A binder for this site on PilM, a pilus assembly protein from Marinilactibacillus, has to satisfy two kinds of surface. One combines apolar side chains with a strand whose backbone is open to hydrogen bonding, and the other is a helix whose hydrophobic residues lie among lysines. All structures and outcomes described here are computed predictions, and none has been measured.

Target sequence: MLFNKKPDLFIMFKDKSIFYMIYDDQKKQIIEQDQILLDQPVLIDGQLTNDALVKKRLELLVQEKKLKNAKASFILPDHFSMIRKEEIPVQLEEKEIENYISLHLNSSIRLPFDSPKIDFQVIEKTEDTQYILLTVYPKEQVKIYQDLLEDVRLQAYVADFSYLSVYRAFINSEKGFHSKDDHLLLIQWHPFDSSLSVFHDDIPQFHRHTNFTRFAQSWKQNKEGVWEWSGSDQELEQVIDEQLNAIERFLDFYKFSVMNGEKMVTKVLLTGNFPKLDYLYDRLNDRIDIKLMKLELPLALDQVFAPLYGLISKENDTNKINKKLKKKVKKHSTKEEEKIND

Starting minibinder: SPRSLVLKAVVRRLEAEVAAFGGDDEGLRRLARRVRDLFDDPDATFDDVLDALSEALDYVDEHFGEEQLIELVAKLSRAANHSGVQGFRLND

The binder has 92 residues, so higher numbers always denote the target, and lower-numbered target residues are identified as such. Initially, binder helices 1, 3 and 4 meet the target helix around Ile321, Leu325 and Lys328. The binder's C-terminal tail packs through Val85, Phe88 and Leu90 and pairs with the backbone of Tyr157 and Ala159.

Round 1 tests A44S, which by the model's reckoning gives a far stronger binder than the starting design. Neither alanine nor serine at this loop position keeps a steady contact with the target, so the effect appears indirect. The pose shifts: binder Ser4 gains a hydrogen bond to Asp317, Leu5 leaves Pro298 for Tyr167 and Arg168, and Lys8 loses its salt bridge with Glu174. This variant becomes the current lead.

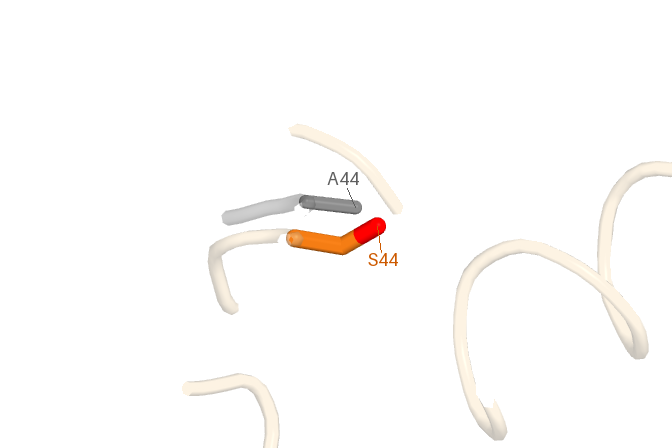
A44S, with the old binder laid onto the new pose, the old side chain gray and the new one orange; target residues, blue in close-ups, are too distant to appear. Only one of the repeated predictions is pictured each time, with dashes for its possible hydrogen bonds; the text follows the consensus of the predictions, so the two can differ.

Round 2 combines Q68I, E71I and L76V in helix 4, and per the model these probably boost affinity. Positions 68 and 71 have no lasting target contact before or after, and binder Val76 rests on Leu325 as the leucine did. Elsewhere, Arg3 reaches Ile171, while Ser83 and the Gly87 backbone gain hydrogen bonds to Lys314 and Thr135, respectively. No single substitution can be credited, and all three are carried forward.

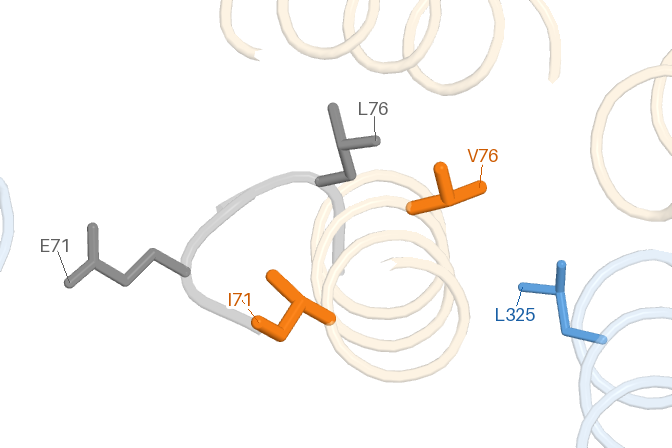
L76V and E71I, shown with target Leu325.

The K8L, L57Y and D58M variant of round 3, set against the current lead, is predicted to bind far more weakly. In the lead, Lys8 of helix 1 pairs with Asp201 and Asp202, while in helix 3 Leu57 lies against Lys328 and Asp58 forms a salt bridge with it. Removing these charge pairs may be costly, but the variant cannot be placed reliably, so its contacts are unknown. It is discarded.

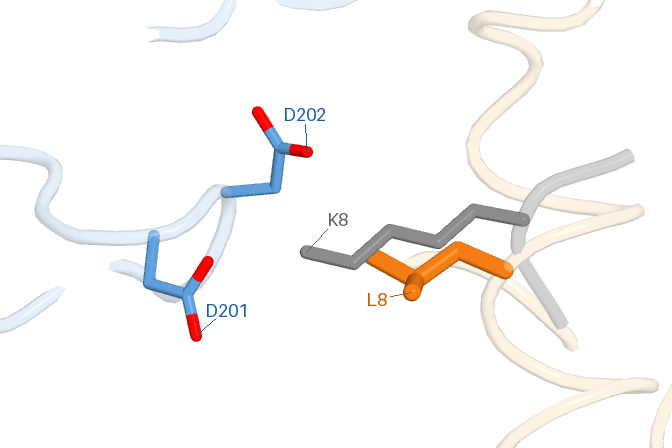
K8L, shown with target Asp201 and Asp202.

In round 4, the expectation is that V6K greatly weakens binding. Val6 in helix 1 sits against Lys314, Asp317 and Ile321, whereas lysine retains only Asp317, and binder Ser83 loses its hydrogen bonds to Lys314. A long cationic side chain plausibly fits poorly beside that target lysine. The lead is unchanged.

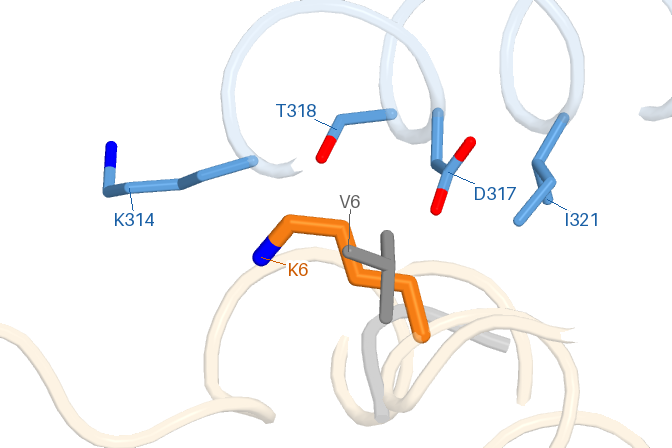
V6K among target Lys314, Asp317, Thr318 and Ile321.

Round 5 introduces R3K, L57Y and R78K, and predicted affinity worsens sharply. Arg3 in the N-terminal loop lies against Ile171 and His178, which lysine only grazes. Position 57 moves from Lys328 to Leu325, and position 78 in helix 4 loses its salt bridge with target Glu94. Conserving charge thus does not conserve contacts, although the individual effects cannot be separated. None is kept.

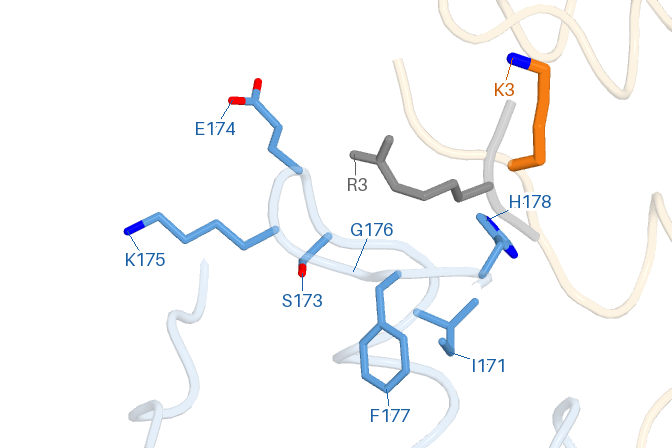
R3K beside target Ile171 and the stretch from Ser173 to His178.

Round 6 tests N81D, which the model rates about as good a binder as the current lead. Either side chain at this helix 4 position hydrogen-bonds to Asn322, suggesting that an acceptor oxygen suffices. Asn81 stays.

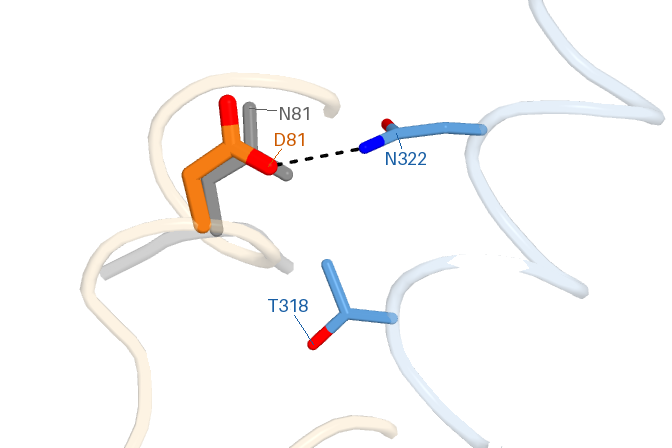
N81D, shown with target Thr318 and Asn322.

Round 7 combines R3Q, D58Y and N91I, which per the model probably lower affinity. Gln3 only brushes Ile171 and His178, and Tyr58 replaces the salt bridge to Lys328 with packing. In the tail, Ile91 trades a hydrogen bond to the Ala156 backbone for contact with Gln155, Ala156 and Tyr157. Ser54 and Ser83 also lose hydrogen bonds to Lys328 and Lys314, so poorer pairing with target lysines may contribute. The set is dropped.

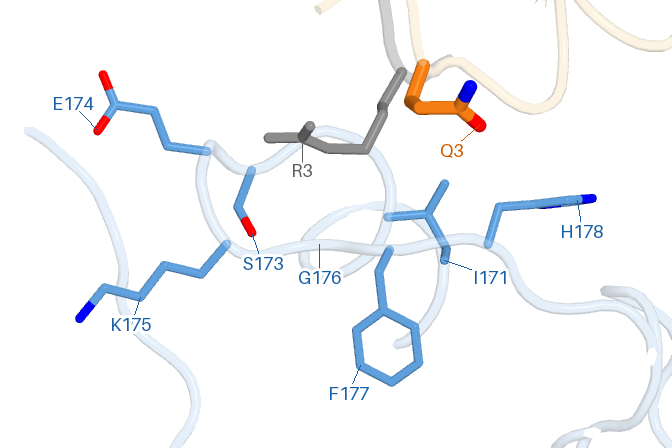
R3Q beside target Ile171 and the stretch from Ser173 to His178.

The F88V variant of round 8, set against the current lead, is modelled as a roughly equivalent binder. Valine gives up contact with target Leu76, Ile118, Asp119 and Thr135, but keeps Lys117, Val136, Tyr137, Phe161 and the backbone pairing with Ala159. New contacts, including a salt bridge from binder Arg89 to Glu98, may offset the smaller side chain. The lead keeps Phe88.

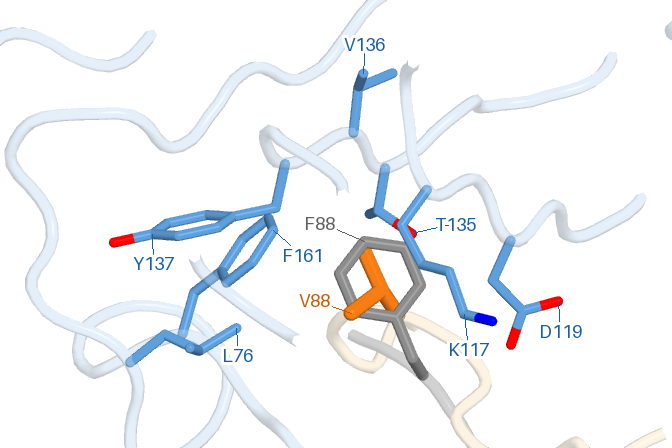
F88V among target Leu76, Lys117, Asp119, Thr135, Val136, Tyr137 and Phe161.

In round 9, E66D is expected to leave binding essentially unchanged. Both acids at this helix 4 position lie against His332. The shorter one no longer sits close to the like charge of Glu336, but this brings no evident benefit, and Glu66 remains.

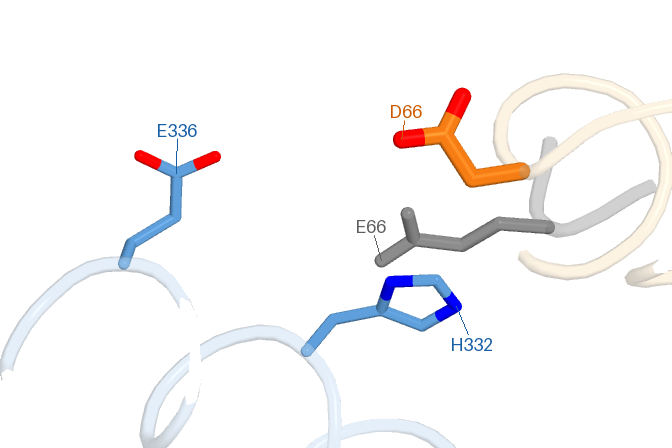
E66D, shown with target His332 and Glu336.

Round 10 introduces N91D, and computed affinity is about maintained. Aspartate rests on Tyr157 instead of hydrogen-bonding to the Ala156 backbone, which suggests that this bond is dispensable. The substitution is not adopted.

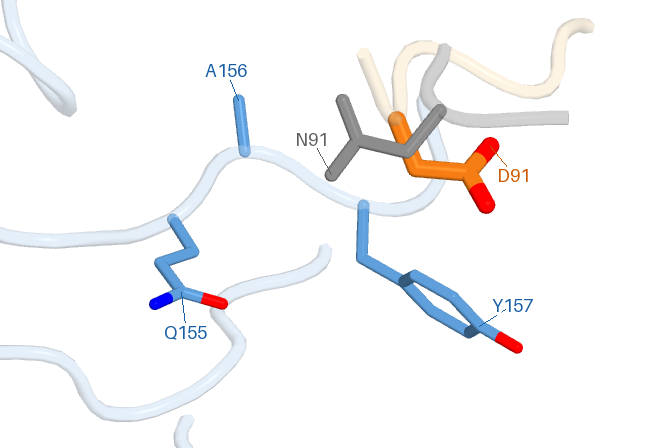
N91D beside target Gln155, Ala156 and Tyr157.

Round 11 tests R12K, S54T and N91I, and by the model's reckoning the variant binds about as well as the current lead. Position 12 in helix 1 only skims Ile123 with either residue. In helix 3, Ser54 touches Lys324 and hydrogen-bonds to Lys328, whereas threonine simply leans on Lys328. Ile91 again exchanges its hydrogen bond for packing. These effects may be small or may cancel, and the lead stands.

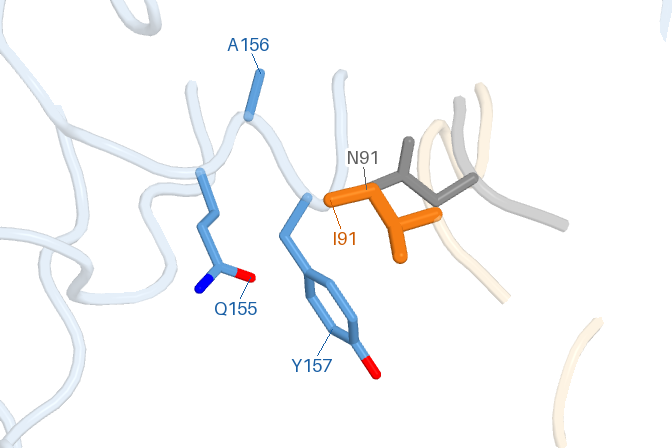
N91I beside target Gln155, Ala156 and Tyr157.

In round 12, V6A probably boosts affinity, per the model. Where valine packed against Lys314, Asp317 and Ile321, alanine makes only glancing contact with Asp317, Thr318 and Ile321. Meanwhile, the binder's Asn81 backbone gains a hydrogen bond to Lys314 and Gln86 settles against Asp160, although some contacts, including Leu5 with Tyr167, disappear. Together with V6K, this suggests that a small residue here leaves room for the surrounding interface to settle. Ala6 joins the current lead.

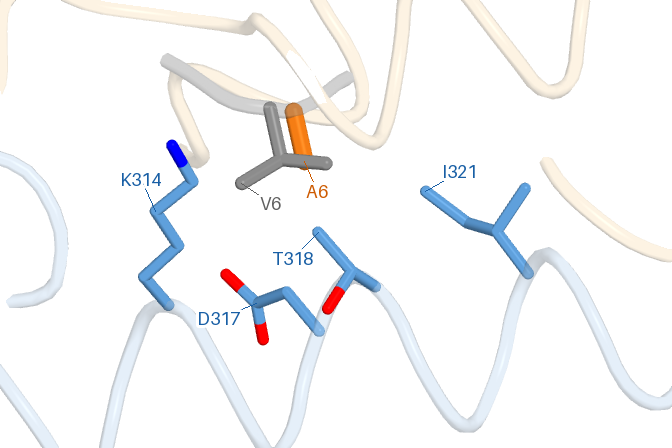
V6A among target Lys314, Asp317, Thr318 and Ile321.

The L53Y, S54T and E66I variant of round 13 is predicted to be a far weaker binder than this lead. Tyr53 in helix 3 loses the leucine's faint contact with Leu325, Thr54 lies against Lys324 without the hydrogen bond to Lys328, and Ile66 still meets His332. These modest changes do not readily explain so large a drop, particularly as S54T was tolerated in another combination. None is retained.

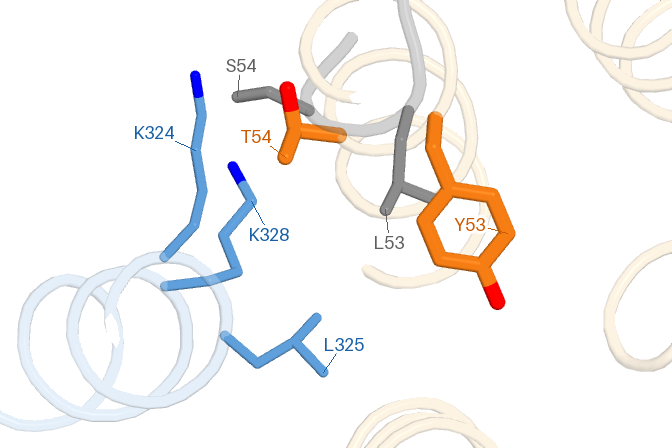
S54T and L53Y, shown with target Lys324, Leu325 and Lys328.

In round 14, G84R is expected to weaken binding severely. The backbone of Gly84 in the tail hydrogen-bonds to Gln121, whereas arginine lies against Thr318. Binder Arg3 also loses Gly176 and Phe177, and Lys8 loses its salt bridge with Asp201. Glycine may allow a close approach or backbone conformation that arginine cannot, and it is kept.

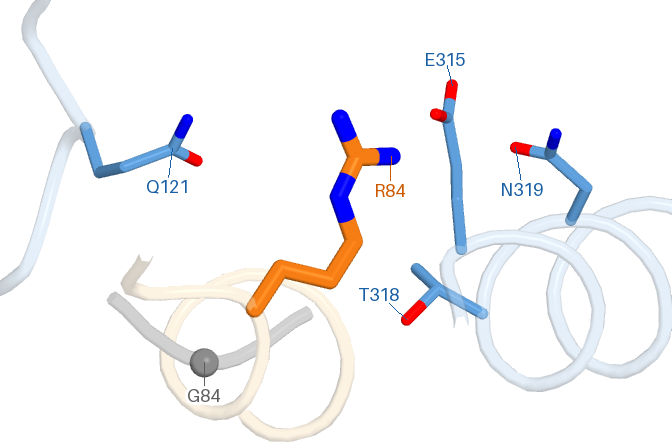
G84R among target Gln121, Glu315, Thr318 and Asn319.

Round 15 introduces F46R, and predicted affinity falls steeply. Phe46 in helix 3 covers Asp317, Lys320 and Ile321, while arginine abandons them and hydrogen-bonds to the Asn172 backbone. New polar contacts from binder Arg3, Leu5 and Lys8 apparently cannot replace the aromatic packing. Phe46 stays.

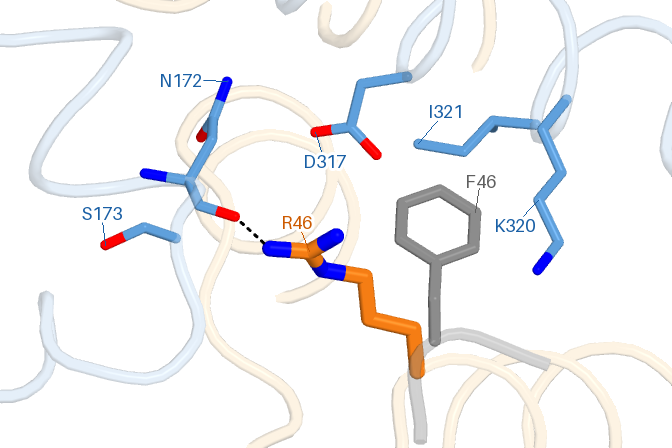
F46R, shown with target Asn172, Ser173, Asp317, Lys320 and Ile321.

Round 16 tests N91V, which by the model's reckoning binds about as well as the current lead. Asn91, which in this lead hydrogen-bonds to Glu150, gives way to a valine resting on Tyr157. As with aspartate, the exchange suggests a permissive position, and the lead is unchanged.

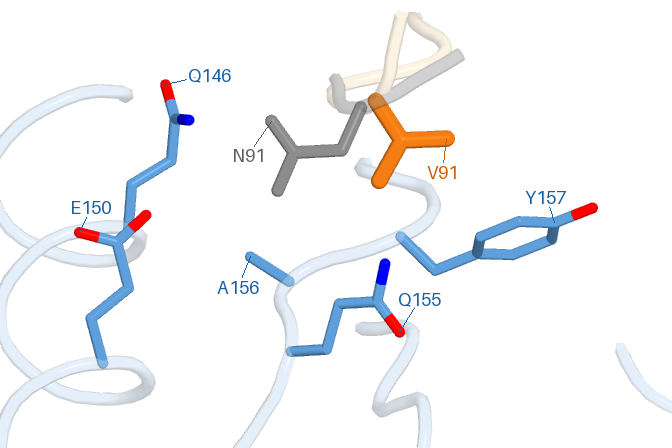
N91V among target Gln146, Glu150, Gln155, Ala156 and Tyr157.

The best design carries V6A, A44S, Q68I, E71I and L76V. It is predicted to bind far more strongly than the starting design, with a confidently modelled interface.

Final sequence: SPRSLALKAVVRRLEAEVAAFGGDDEGLRRLARRVRDLFDDPDSTFDDVLDALSEALDYVDEHFGEEILIILVAKVSRAANHSGVQGFRLND

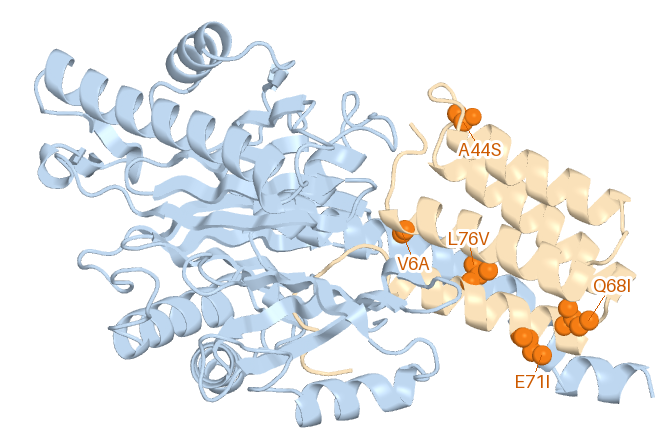
The whole final complex, with the target pale blue, the binder pale orange and the side chains that differ from the start as orange spheres.

The predictions favor a binder that covers the apolar face of the target helix and pairs with its lysines. Aromatic Phe46, with Leu7, Val10, Leu50 and Ala80, surrounds Ile321, while binder Val73 and Val76 cover Leu325. Acidic Asp47, Asp51 and Asp58 meet Lys320, Lys324 and Lys328, and small polar side chains at 54 and 81 supply hydrogen bonds. Nearer the N-terminus, Arg3 lies on Ile171 and basic Lys8 pairs with Asp201 and Asp202. Most of these roles rest on modelled contacts or combined substitutions alone.

In the tail, the favored design keeps hydrophobic residues at 85, 88 and 90 and backbone pairing with Tyr157 and Ala159. Valine is tolerated at 88, aspartate at 66 and 81, and either at 91. Single substitutions most clearly favor alanine at 6, serine at 44, phenylalanine at 46 and glycine at 84. The predictions argue against long cationic side chains at 6, 46 and 84 and, less certainly, against replacing Arg3, placing tyrosine at 53 or 57, or removing the charges at 8 and 58.